The target was an HPr domain-containing protein from Planctomycetales.

Target sequence: METGNQPKATRAVEVKNPQGLHLRPGEAFARTASEFKSTIEVISGDRRVDGKSLLDIATLGASQGTQLEIEAHGPDAEVAVEVLAKIVETTSVDELTKEP

Starting binder sequence: SKYEREIASLYKQIKMLRQHRKDFKQYIKDNKGSKVKADKAKVKRYKGLIKEVYIKIKKIKKQIKVVKPKLKIDRLLNN

Predicted starting complex, target first:
Amino acid sequence: METGNQPKATRAVEVKNPQGLHLRPGEAFARTASEFKSTIEVISGDRRVDGKSLLDIATLGASQGTQLEIEAHGPDAEVAVEVLAKIVETTSVDELTKEP
Amino acid sequence: SKYEREIASLYKQIKMLRQHRKDFKQYIKDNKGSKVKADKAKVKRYKGLIKEVYIKIKKIKKQIKVVKPKLKIDRLLNN
């Protein structure tokens, strides 16, 4: 059986955080994404950015209601998209994610 | 055209990065004297992010310099 060396997972999500995916929620997203081995990308319209880069995510300008796609490639891709989708869909990401 | 949309997106990215840099600088100003370990760590992190914003803006400006001539040529060839 031929299987890919890098599993792929995708998840379409809507930004439900009132603050969108800018600075504070974006930091939570990027920090969480960095804990996975998979590469992570966030797609918004014609933009595709590194999901582990806070500043790249911030340049998306993804406000509440924005439709995004989370794409992951790697050994933990399915778990990664699932966890990250919850961050995008959570209304108070900063309050749900501890930050020292 | 596609080049016009690309240039507009690049300028929008610069605008967003400049606002984030302003927010980082404000946080640092408000917290520079704090003795709280977490505040000090965030100040240090934000100082690093300011340097990265500078680099990203410079890269985006370079992209704009590449695209603008292409737009001019595209307009000449396609009316």

Every structure and binding outcome here came from prediction, and nothing was measured.

## Round 1

Against the target, S9→L + E52→L made for a worse predicted binder than the starting design, which remained the baseline. Both changes swapped a polar side chain for leucine, in binder helices 1 and 2 respectively. Neither design docked convincingly, so contacts could not explain the drop.

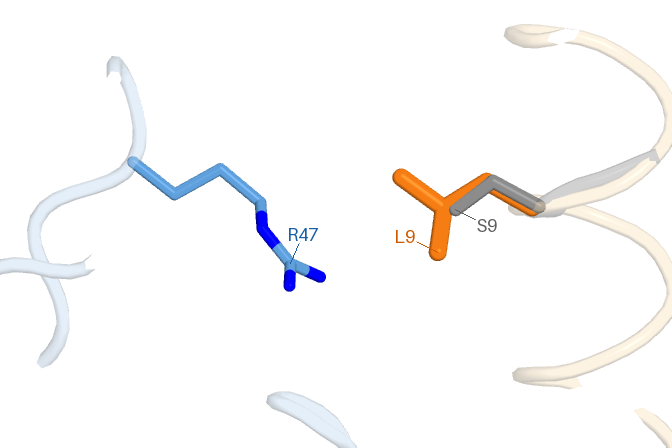
S9→L near target R47, with the old binder overlaid on the new pose (old side chain gray, new orange, target residues blue). These views use one predicted model apiece and draw its polar contacts as dashes; the text follows the consensus of the predictions, so the two can differ.

## Round 2

L17→Q + K56→R made predicted binding about the same, and the baseline stayed. Position 17 in helix 1 became polar, while position 56 in helix 2 kept its positive charge. There was still no reliable pose to interpret.

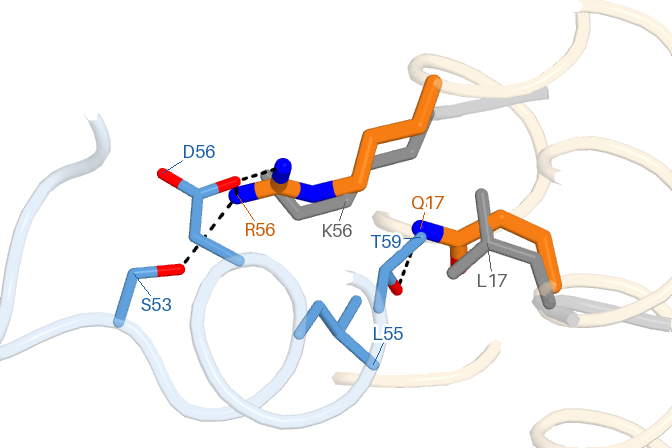
L17→Q and K56→R with target S53, L55, D56 and T59.

## Round 3

With F24→Y + I60→R, the binder likely ranked above the baseline, and it took over that role. A credible pose appeared, with Y24 in helix 1 resting against target L55. R60 in helix 2 lay near target R47, a pairing of like charges that would not obviously help. Neither change could be credited alone.

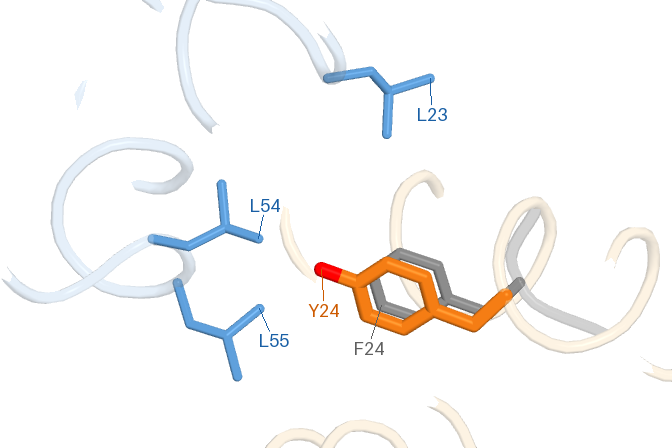
F24→Y with target L23, L54 and L55.

## Round 4

H20→I made for a far worse predicted binder and was dropped. In helix 1, H20 had nestled against target H22, L23 and A58, and with isoleucine the pose became uncertain. This baseline apparently depended on the flat, polar ring, although the contacts did not show why.

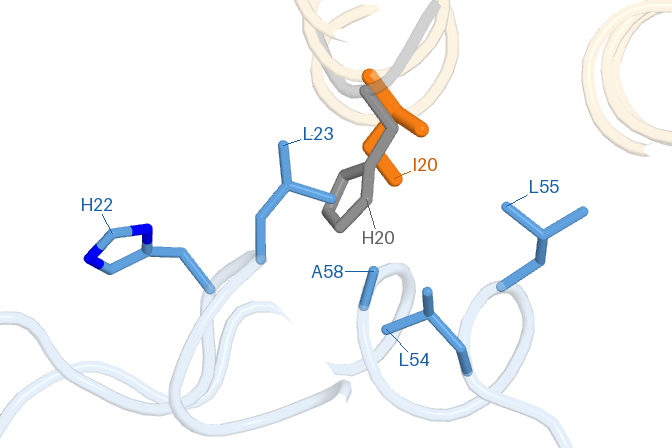
H20→I with target H22, L23, L54, L55 and A58.

## Round 5

Q13→K + R45→Q made predicted binding much weaker, left no dependable pose and was discarded. Q13 in helix 1 had hydrogen-bonded to target R47 and lain against both it and T59, whereas R45 in helix 2 only grazed target E27. Lysine might have been repelled by R47, but the changes were not separated.

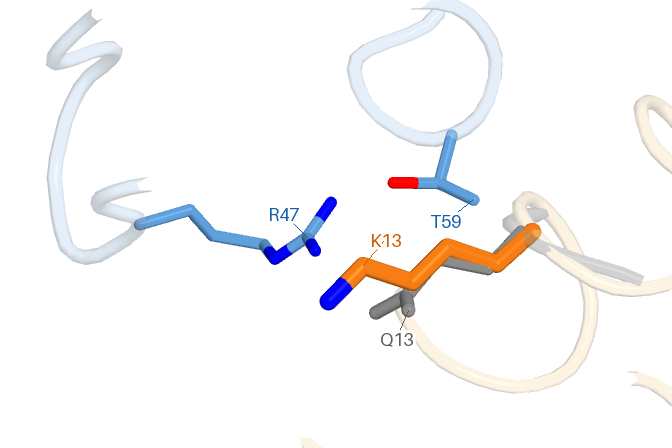
Q13→K with target R47 and T59, the variant overlaid on the earlier pose.

## Round 6

With Q19→E + R45→A, the binder likely ranked far below the baseline, which stood. Q19 in helix 1 had made no consistent target contact, and R45 had only brushed target E27, so contacts did little to explain why the docking became unreliable. Both changes made the binder less positive, which may have mattered.

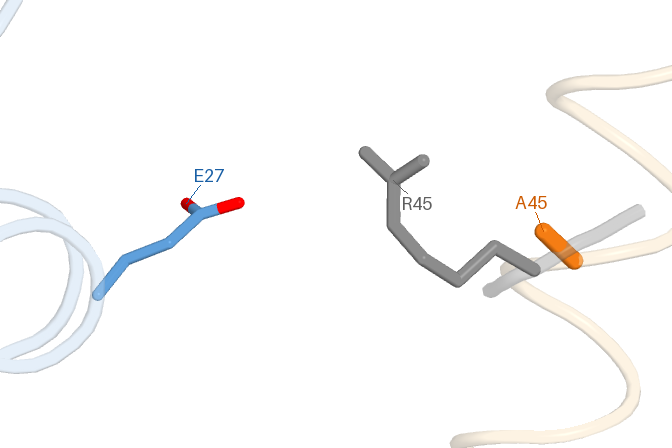
R45→A with target E27, the variant overlaid on the earlier pose.

## Round 7

Against the target, L17→S made for a much poorer predicted binder and was not kept. L17 had covered target L55 and T59, and without it no clear pose emerged. Small, polar serine probably could not replace that hydrophobic packing.

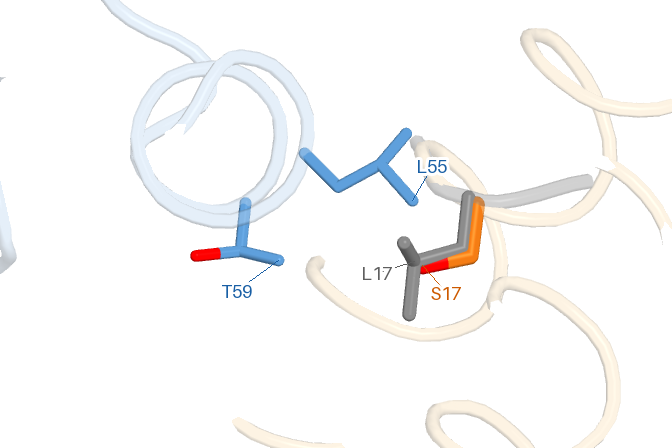
L17→S with target L55 and T59, the variant overlaid on the earlier pose.

## Round 8

K56→Q made predicted binding weaker, so the lysine stayed. K56 had leaned on target L55 while forming a salt bridge with target D56. Neutral glutamine could not form that bridge, a plausible reason why the variant no longer docked reliably.

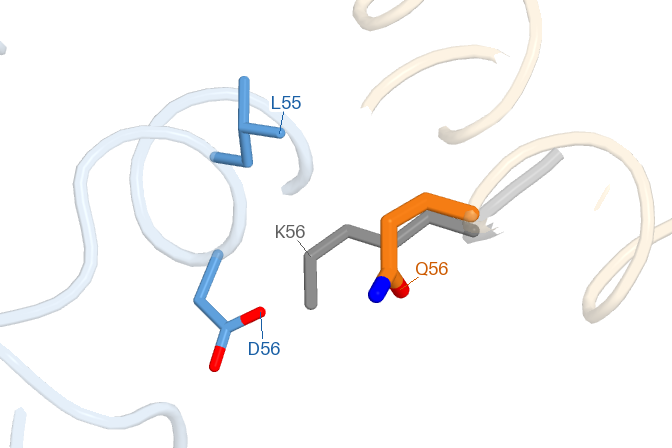
K56→Q with target L55 and D56.

## Round 9

With H20→Y + E52→D, the binder likely ranked far below the baseline, and both changes were dropped. A larger ring replaced the histidine beside target H22, L23 and A58, and a shorter acid replaced a glutamate that had just skimmed target L55. No trustworthy pose remained to show which mattered.

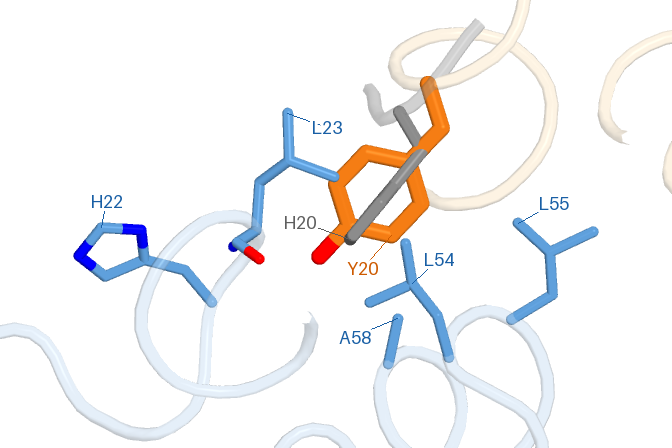
H20→Y with target H22, L23, L54, L55 and A58.

## Round 10

K12→Q + Q13→L made for a far worse predicted binder, with no settled pose, and was rejected. K12 in helix 1 had rested on target loop residue G61, and Q13 on target R47 and T59. Leucine could not reproduce the hydrogen bond to R47, though losing the lysine may also have contributed.

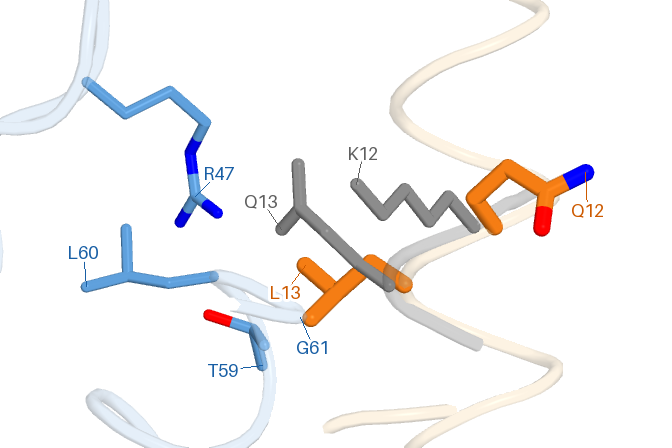
K12→Q and Q13→L with target R47, T59, L60 and G61, the variant overlaid on the earlier pose.

## Round 11

K12→F + K42→R made predicted binding stronger and gave a new baseline. F12 kept the contact with target G61, whose lack of a side chain may suit a flat ring. In helix 2, K42 had held no lasting contact, but R42 formed a salt bridge with target E27 despite nearing the positive target R24. Binder D23 also gained a hydrogen bond to target H22, and binder Y24 reached target L23. Either change could have driven the gain.

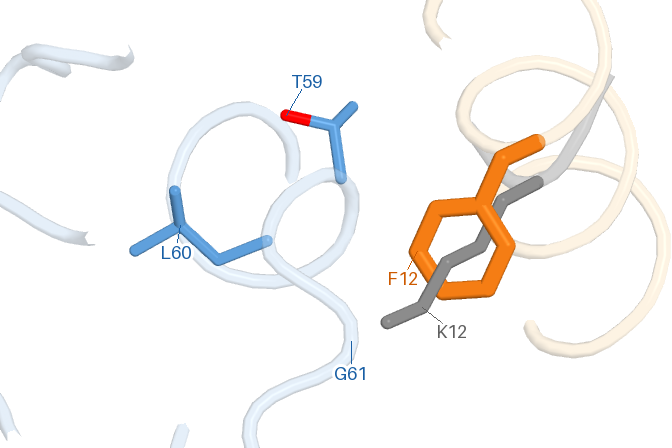
K12→F with target T59, L60 and G61.

## Round 12

With K56→E + R60→N, the binder likely ranked far below the baseline and was set aside. Asparagine removed a positive charge near target R47, but glutamate replaced the salt-bridge partner of target D56 with a like charge. The pose became uncertain, consistent with round 8 in suggesting that position 56 needed its positive charge.

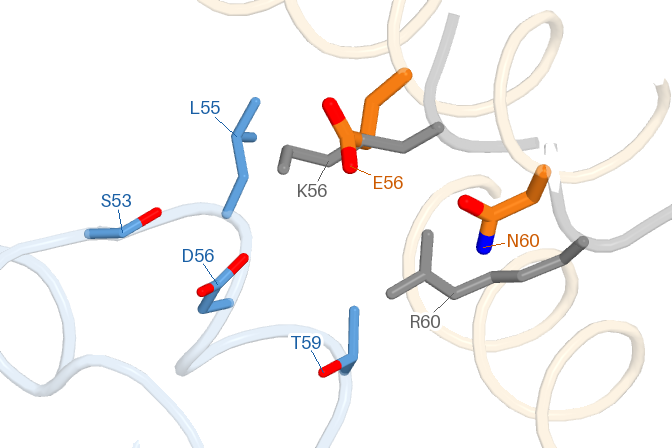
K56→E and R60→N with target S53, L55, D56 and T59.

## Round 13

Against the target, S9→P + Y24→L made for a worse predicted binder and was not carried forward. Proline lost serine's faint contact with target R47 and may have strained helix 1. L24 still touched target L23 but no longer target L55. Binder L17 also left L55, binder D23 shifted its packing from target L23 to H22, and binder R45 settled against the like-charged target R31.

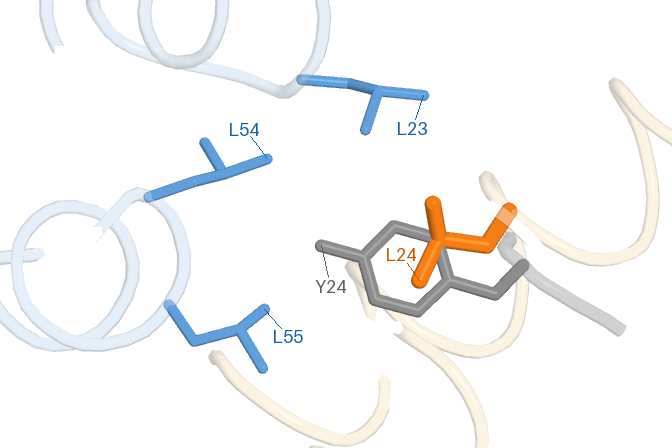
Y24→L with target L23, L54 and L55.

## Round 14

H20→Y + R42→K made predicted binding weaker, leaving the baseline in place. H20 had touched target H22 and A58 here, and tyrosine added target L23 and L54, plus a hydrogen bond to the L23 backbone. K42, however, lost the salt bridge to target E27. That loss may have outweighed the new contacts, or tyrosine may have fitted poorly.

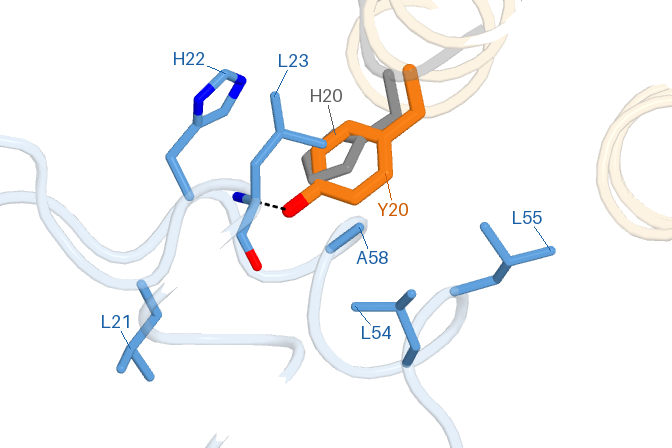
H20→Y with target L21, H22, L23, L54, L55 and A58.

## Round 15

With Y24→M, the binder likely ranked above the baseline and replaced it. Like leucine in round 13, methionine touched target L23 but gave up target L55, and binder D23 and R45 shifted in the same way. This time binder L17 stayed on L55. The flexible side chain may have let the helix sit better, but the contacts did not clearly explain the gain.

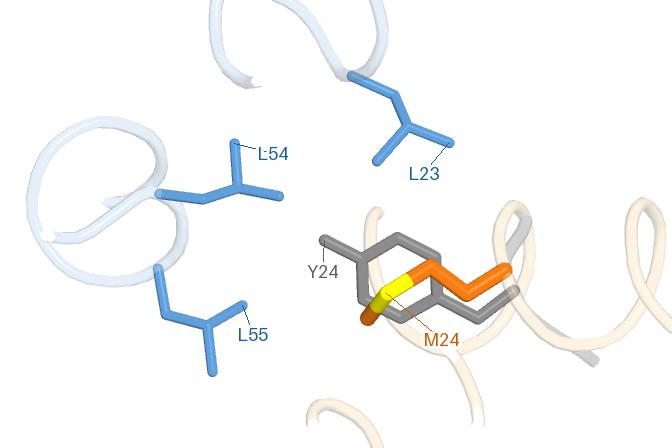
Y24→M with target L23, L54 and L55.

## Round 16

M16→V made for a far worse predicted binder and was discarded. M16 in helix 1 had stretched across target T59 and G61, while valine met only target A58, probably because it was too short. Binder D23 lost its hydrogen bond and packing with target H22, and a new salt bridge from binder R60 to target D56 did not compensate.

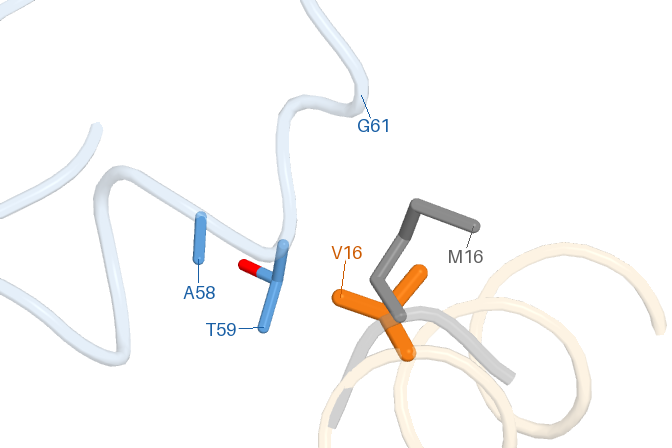
M16→V with target A58, T59 and G61.

## Round 17

R42→E made predicted binding much weaker, so arginine was retained. Glutamate ended the like-charge approach to target R24 and formed a salt bridge with target R31, but it faced the negative target E27. Binder L17 also came off target L55, and binder R45 off R31. Pairing with E27 seemed to matter more than pairing with the nearby arginines.

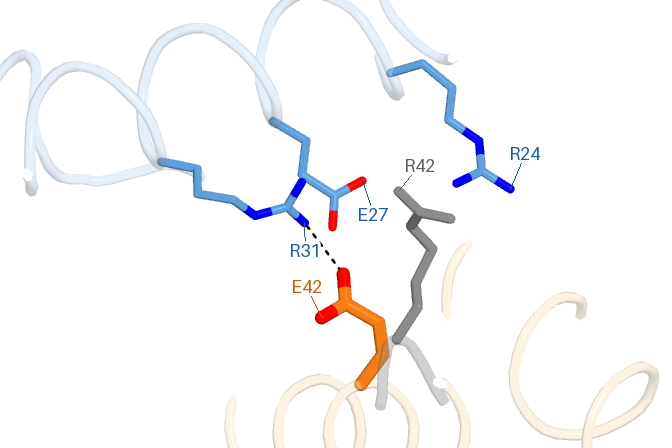
R42→E with target R24, E27 and R31.

## Round 18

With H20→I + K61→N, the binder likely ranked above the baseline, and both changes were kept. I20 gave up target H22, held L23 and A58, and added L54 and L55, a hydrophobic patch well suited to isoleucine. Binder L17 lost its contact with L55. Position 61 in helix 2 had no stable target contact before or after.

H20→I alone had fared badly in round 4. The F12, R42 and M24 acquired since then may have steadied the pose enough to accept it, although N61 could also have helped.

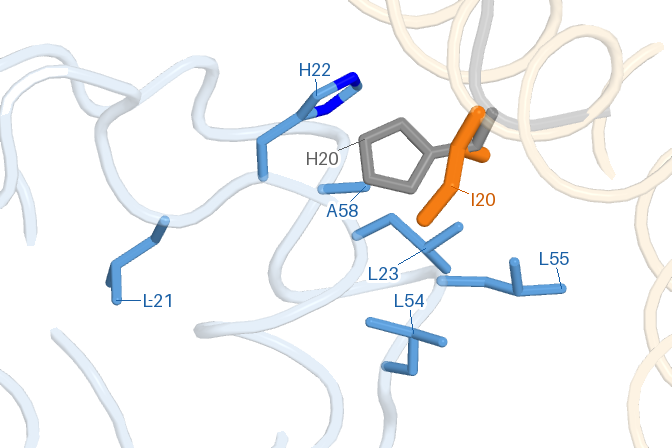
H20→I with target L21, H22, L23, L54, L55 and A58.

## Round 19

Against the target, Q13→V + I20→E made for a far worse predicted binder and was dropped. V13 kept target T59 but lost R47. E20 hydrogen-bonded to the backbone of target L23 and still touched A58, yet lost the packing on all three leucines, plausibly because a charge suited that patch poorly. Binder F12 moved from target G61 to R47, and binder R45 left target R31.

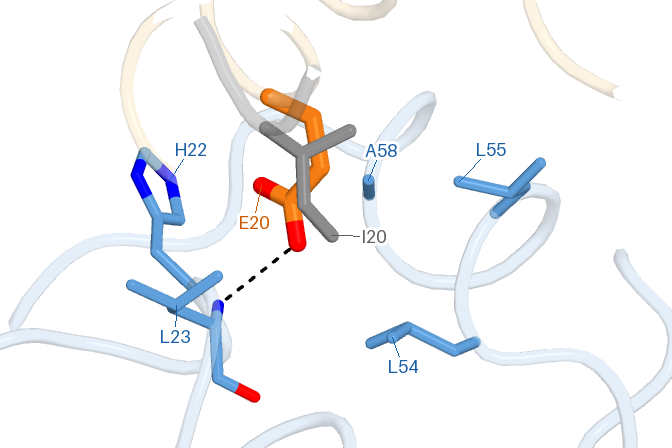
I20→E with target H22, L23, L54, L55 and A58.

## What the predictions favored

The best design came from round 18 and carried K12→F + H20→I + F24→M + K42→R + I60→R + K61→N. It had a confidently modelled interface and ranked far above the start in predicted binding.

Final binder sequence: SKYEREIASLYFQIKMLRQIRKDMKQYIKDNKGSKVKADKARVKRYKGLIKEVYIKIKKRNKQIKVVKPKLKIDRLLNN

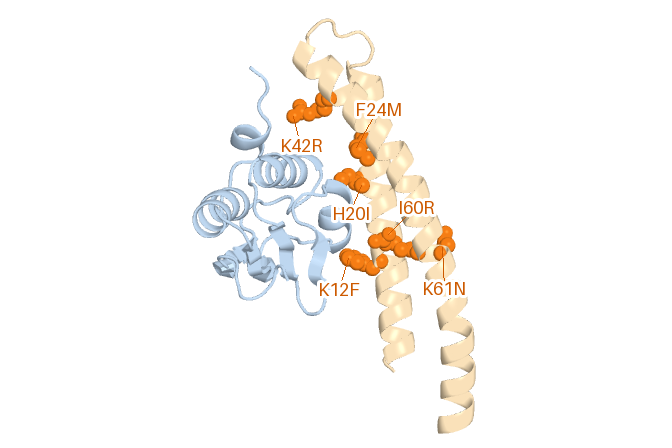
The final complex, with the target pale blue, the binder pale orange and side chains differing from the start as orange spheres.

The predictions favored hydrophobic cover over target L23, L54, L55, A58, T59 and G61. Helix 1 supplied most of it through F12, a long M16, L17, a flexible M24 and I20, which was favored only in the later context. In helix 2, L49, V53 and K56 lay against target L55. Binder Q13 rested on target R47 and T59, while binder D23 and Y46 hydrogen-bonded to target H22 and E27 respectively. Positions 23, 46, 49 and 53 were never varied.

Around this patch, the models favored positive side chains facing the target's acids: R42 with E27 and E99, R45 with E27, and K56 with D56. The clearest things to avoid were shortening position 16, putting a small polar residue at 17, reversing the charge at 42 and removing it at 56. Replacing Q13 or R45, or placing an acid at 20, was also disfavored, though only in paired changes.